Engineer: The site is mostly loop, so a binder must satisfy exposed backbone polar groups while finding enough nonpolar surface to cover. The target is a Bdellovibrionota protein containing an AsnC/Lrp transcription regulator ligand binding domain.

Target sequence: MSSKQSWQAWVDVKWKPGTPTTAWENWNGNPKVKGAWSTLGDWDCRLWLNVQTPDELEDFVWKDIRKNQWVDTTQTHWAKQWF

Starting minibinder: SPLDPADLAEAERAAEELIRVAEEHPGDSKRIERLGLRLVDLLQRAGAEGDWKLMHLLYAFIGQIKRYGPVSPEVQRERIENLREVLRRIRALQ

Backbone model:
Amino acid sequence: MSSKQSWQAWVDVKWKPGTPTTAWENWNGNPKVKGAWSTLGDWDCRLWLNVQTPDELEDFVWKDIRKNQWVDTTQTHWAKQWF
Amino acid sequence: SPLDPADLAEAERAAEELIRVAEEHPGDSKRIERLGLRLVDLLQRAGAEGDWKLMHLLYAFIGQIKRYGPVSPEVQRERIENLREVLRRIRALQ
């Protein structure tokens, strides 16, 4: 039952120097976070978010991701699921 | 999916080398990154990537070294402890 929500985003996160390996733990279990990955390259991890509105996504990025003391920078990639 | 014993044995040796180089040559970030990426490749070939904690510790190590190098002796010791946990997990898979 694919209900109403259709706003998905990938948020790439870059950690600060010396970030502990547990820095992601405050996101664990959050119902808006549908997946989380460690990544290699310019970014350190990626979150797959699913929310009901674009405002809800921006609020989550600002208050839940960027508020994390170890997060240096983020980049949001908005997506629209076709199927 | 079954684990490949030959790839796991090679991953164990690669992890030991990575730890040695990171301890002895902490400023050689390019070499450390290369060794870390080789270890990722071996673990994936071995079928061990399903141990997400192991892969996370290794990815986190590589990312921090690549971006910032050695930050301090205290941070480097913490990083080495995380690599030793990676090594322990590789050994436990065998």

How do they meet?

Analyst: All structures and binding effects here are predictions; none of these binders has been made or assayed. Binder helix 3 supplies most of the interface, lying along the target's K14 to W24 and S38 to D44 stretches. The starting binder is our first working design.

Engineer: Suppose its helix 3 acquires Y to V at position 59, A to L at 60, R to Q at 67 and Y to F at 68. Which way does binding move?

Analyst: Sharply downward, by prediction. Binder R67 has a salt bridge to target D44 that glutamine cannot keep, and phenylalanine lacks the hydroxyl Y68 can offer the target's W15 backbone. The mutant has no reliable pose, so no single substitution can be blamed.

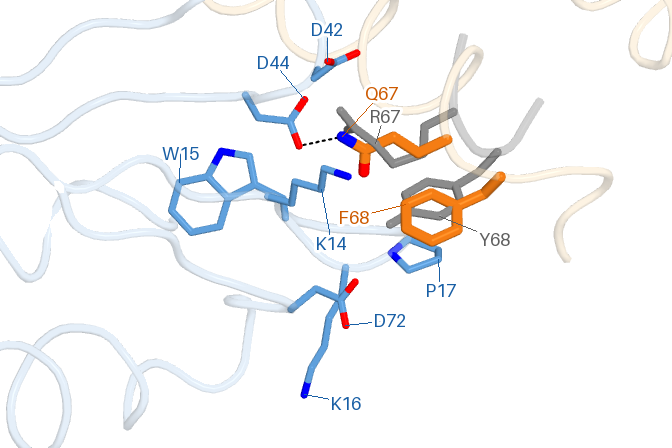
R to Q at position 67 and Y to F at 68, with old side chains gray, new ones orange and target residues, including K14, W15 and D44, blue. Throughout, dashed lines are the polar contacts of just the one model drawn; the description keeps to bonds found in a majority of the models.

Engineer: What follows from L to P at position 57, Y to R at 59, Y to A at 68 and N to D at 82?

Analyst: Decline, predicted to be steep. The substitutions remove rings resting on target S38 to L40 and on K16 and P17, and proline may disrupt helix 3. With no dependable complex, these remain inferences.

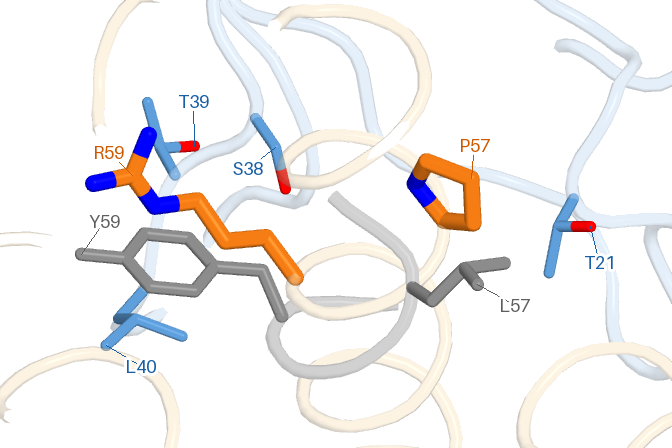
Y to R at position 59 and L to P at 57, with target T21, S38, T39 and L40.

Engineer: Would Y to H at position 68 alone be preferred over the working design?

Analyst: No, the working design is predicted to bind far better. Its tyrosine lies against target K16 and P17 while hydrogen bonding to the W15 backbone. Histidine may be too short to do both, though its placement is uncertain.

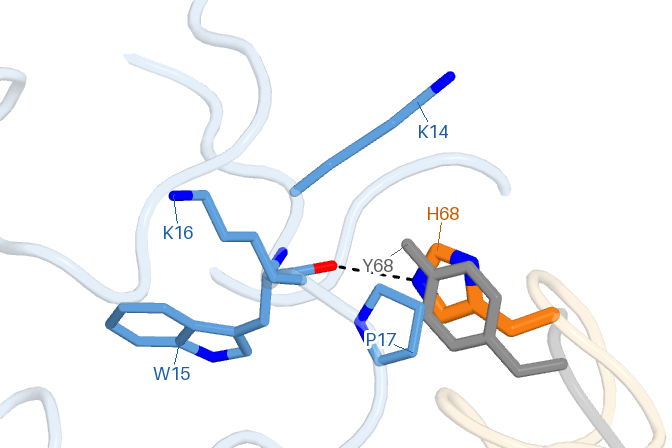
Y to H at position 68, with target K14 to P17.

Engineer: What's the likely effect of Q to Y at position 64?

Analyst: A large predicted loss. This helix 3 glutamine hydrogen bonds to the backbone of target K16 and G18. A bulky ring probably cannot stand in for the flexible amide, and no convincing pose emerges.

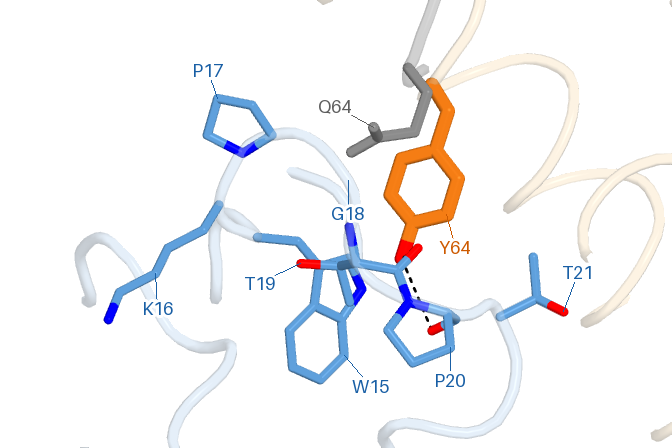
Q to Y at position 64, with target W15 to T21.

Engineer: Where does binding go with L to F at position 57, A to V at 60, G to N at 63 and V to S at 75?

Analyst: Strongly upward in the prediction, and this becomes the working design. Where glycine only grazes target D44, binder N63 hydrogen bonds to it and to the T39 and G41 backbone, and leans on L40. Binder V60 fits more snugly than alanine against target T21, and F57 keeps leucine's contact there. On helix 4, S75 mostly lets go of target G18. The new hydrogen bonds are a plausible cause, but the gain belongs to the whole set.

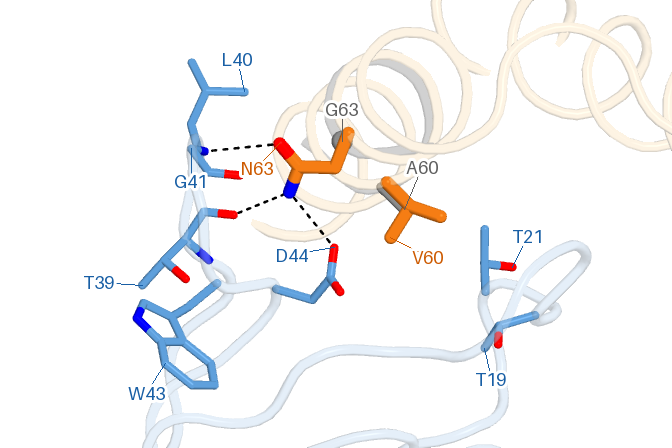
G to N at position 63 and A to V at 60, with target residues including T21, T39, G41 and D44.

Engineer: On that background, give me a verdict on Y to H at position 68.

Analyst: Decline, and the computed drop is large. No trustworthy pose remains, suggesting that the added contacts cannot replace tyrosine's hold on target W15 to P17.

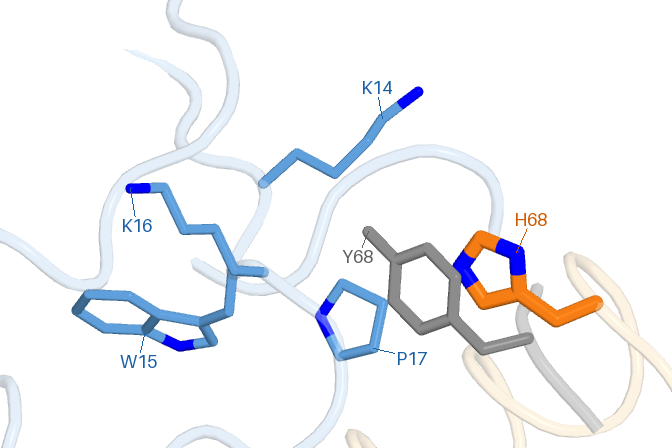
Y to H at position 68, beside target K14, W15, K16 and P17.

Engineer: Would N to I at position 82, on helix 4, be preferred?

Analyst: No, neither is predicted to bind better, so N82 stays. Isoleucine settles against target T21, which asparagine only brushes, but the extra contact brings no evident benefit.

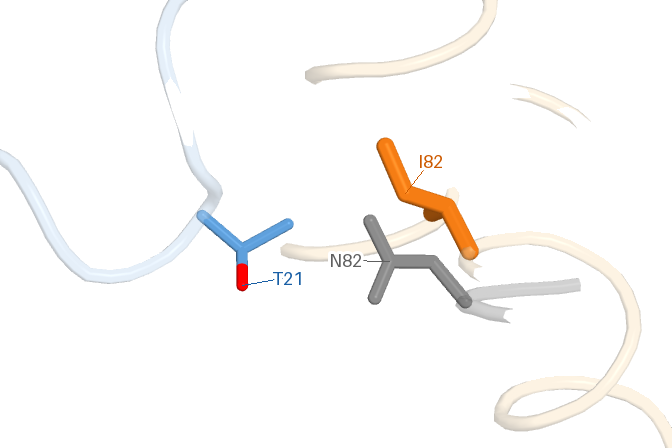
N to I at position 82, with target T21.

Engineer: What should I expect from Y to L at position 68?

Analyst: A large loss in predicted binding, with no reliable pose. Leucine is hydrophobic, but it offers neither a flat ring for target P17 nor a hydroxyl for the W15 backbone, which may explain the drop.

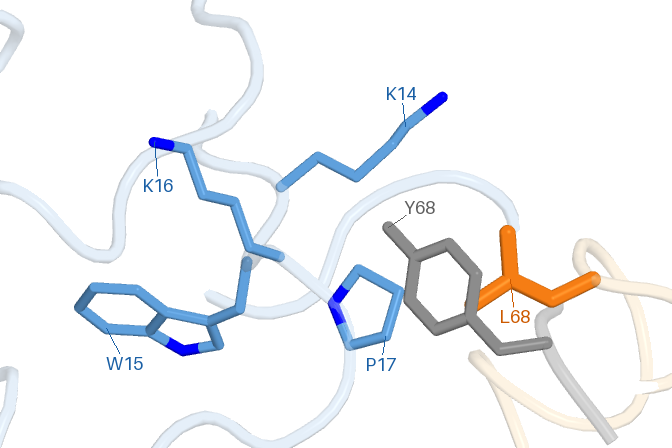
Y to L at position 68, with target K14 to P17.

Engineer: Which direction for H to Y at position 56, I to F at 62, Q to Y at 64 and Y to I at 68?

Analyst: Far downward, as modelled. Binder H56 hydrogen bonds to target S38 and the T21 backbone, and binder I62 rests on target L40. Larger rings may crowd those spots, while the other substitutions remove side chains that bond to target backbone. The pose is unresolved and the effects cannot be separated.

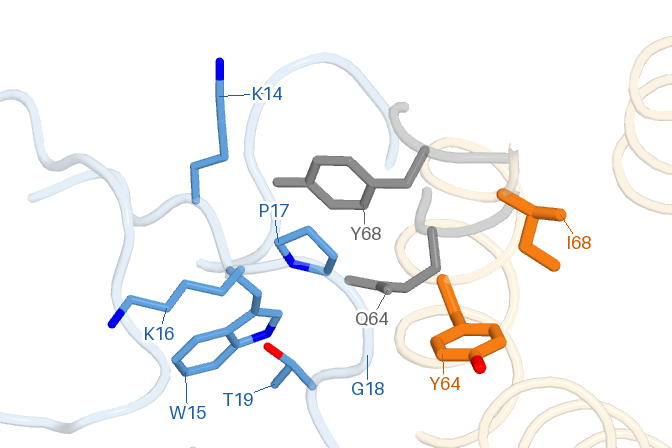
Q to Y at position 64 and Y to I at 68, laid onto the earlier design's pose, with target K14 to T19.

Engineer: A verdict on R to Q at position 79, on helix 4?

Analyst: Improvement, by prediction, and Q79 joins the working design. Neither residue touches the target consistently, so the contacts do not explain it.

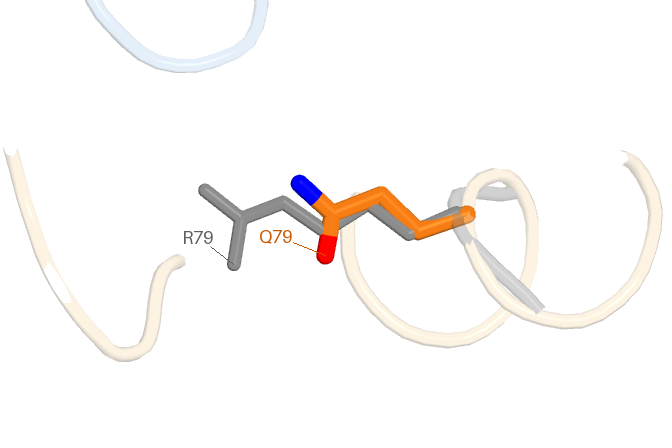
R to Q at position 79, with no target residue close enough to draw.

Engineer: With Q79 in place, would Y to H at position 68 be preferred?

Analyst: No, the working design is expected to bind much better. This time there is a pose to read: histidine still touches target P17 but loses the K16 packing and the W15 backbone bond. That supports the idea that tyrosine's reach matters.

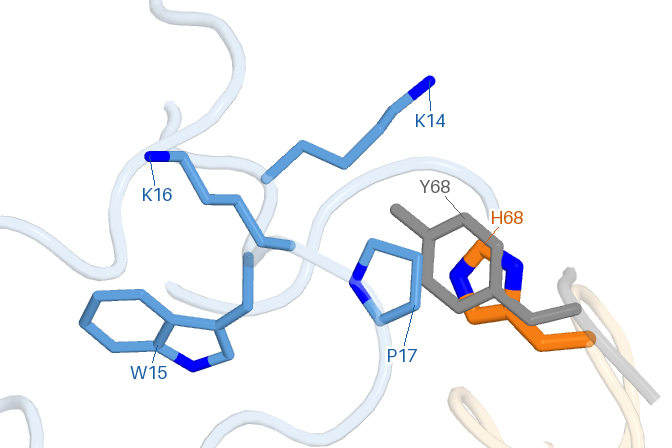
Y to H at position 68, near target K14 to P17.

Engineer: What's the likely effect of V to M at position 71, in a binder loop?

Analyst: No real change is predicted, and V71 stays. Valine only skims target G18 and methionine finds no lasting contact, so little seems at stake.

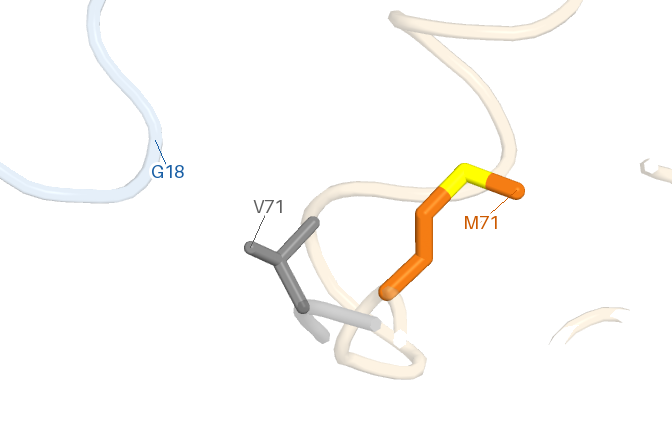
V to M at position 71, with target G18.

Engineer: If the working design acquires I to K at position 62, where does binding move?

Analyst: Steeply downward, in the prediction. Isoleucine covers target L40, whereas lysine finds no stable partner. The interface also shifts. Binder V60 trades target T21 for W15, and binder N63 and Q64 gain bonds to the backbone of target W43 and W15 respectively. Meanwhile binder H56 loses its bond to the target's T21 backbone, and binder Y59 leaves target T39. A charge probably suits this nonpolar spot poorly, and the new contacts apparently do not compensate.

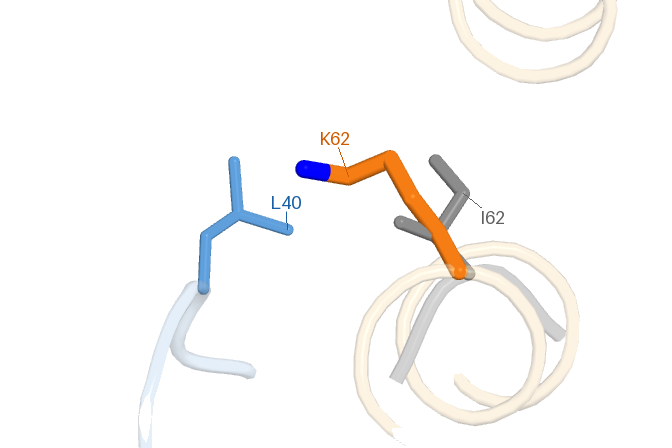
I to K at position 62, with target L40.

Engineer: Sum up S to V at position 75.

Analyst: Improvement, as computed, so the working design regains its original valine. It sits against target G18, which serine hardly reaches. Glycine leaves its backbone exposed, and a branched nonpolar side chain plausibly covers it better. The earlier combined gain probably comes despite the serine.

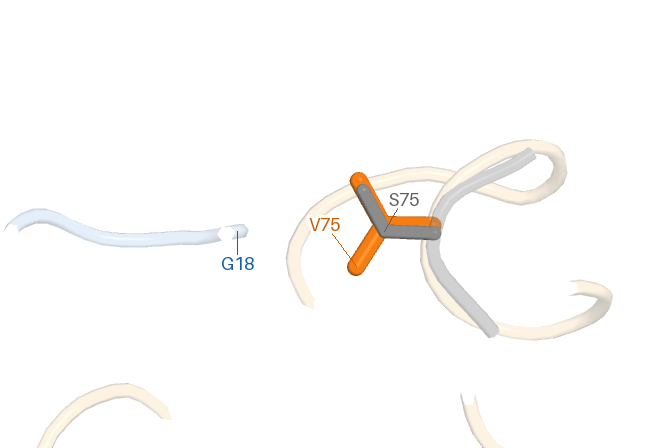
S to V at position 75, with target G18.

Engineer: Would Y to F at position 59 be preferred?

Analyst: No, predicted binding is about equal, and Y59 stays. Both rings lie across target S38, T39 and L40, so this hydroxyl appears dispensable.

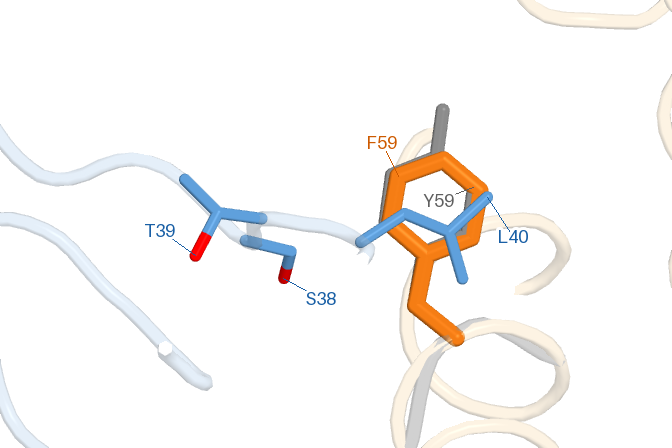
Y to F at position 59, with target S38, T39 and L40.

Engineer: What's the likely effect of H to N at position 56, Y to F at 59, N to G at 63 and Y to N at 68?

Analyst: A heavy predicted loss, without a credible pose. Glycine gives up the amide that bonds to target T39, G41 and D44, and the shorter asparagines may miss target T21, S38 and W15. F59 is tolerated alone, so suspicion falls on the other substitutions.

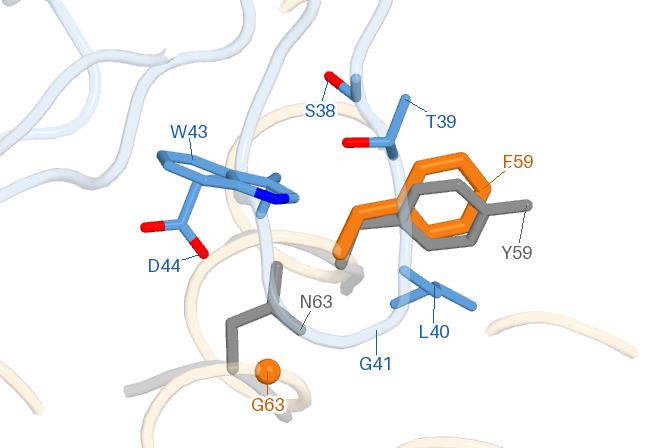
Y to F at position 59 and N to G at 63, with target S38 to G41, W43 and D44.

Engineer: Which design comes out best overall?

Analyst: The current working design, carrying L to F at position 57, A to V at 60, G to N at 63 and R to Q at 79. It is predicted to bind far better than the start, with a confidently modelled interface.

Final sequence: SPLDPADLAEAERAAEELIRVAEEHPGDSKRIERLGLRLVDLLQRAGAEGDWKLMHFLYVFINQIKRYGPVSPEVQREQIENLREVLRRIRALQ

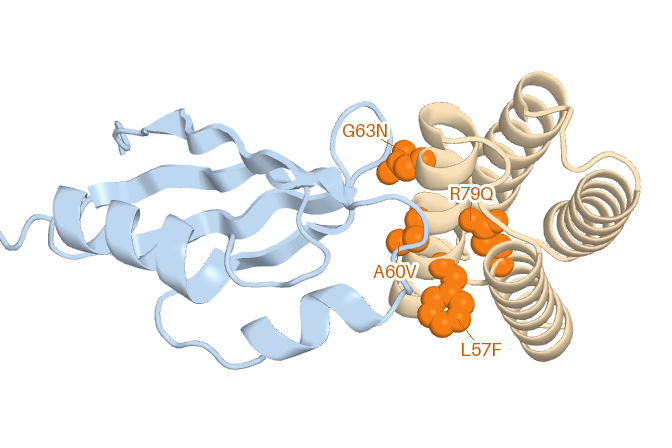
The whole final complex, with the target pale blue, the binder pale orange and side chains that differ from the start as orange spheres.

Engineer: So what does this target want from a binder?

Analyst: The predictions favor a helix whose side chains hydrogen bond to target backbone. That means tyrosine at binder position 68 for target W15 and glutamine at 64 for K16 and G18, both supported by single substitutions. Binder H56, N63 and R67 also bond to backbone, with N63 and R67 engaging target D44, though their individual worth is not isolated.

Around these, the predictions favor nonpolar cover: isoleucine at 62 on target L40, valine at 75 on G18, and tyrosine or phenylalanine at 59 across S38 to L40. Binder F57 and V60, both on target T21, are favored as a set with N63, and Q79 for reasons the contacts leave open. Binder W52 rests on target W24 but is never varied.

They disfavor replacing Y68, putting a bulky ring at 64 or a positive charge at 62, and shrinking 75 to serine.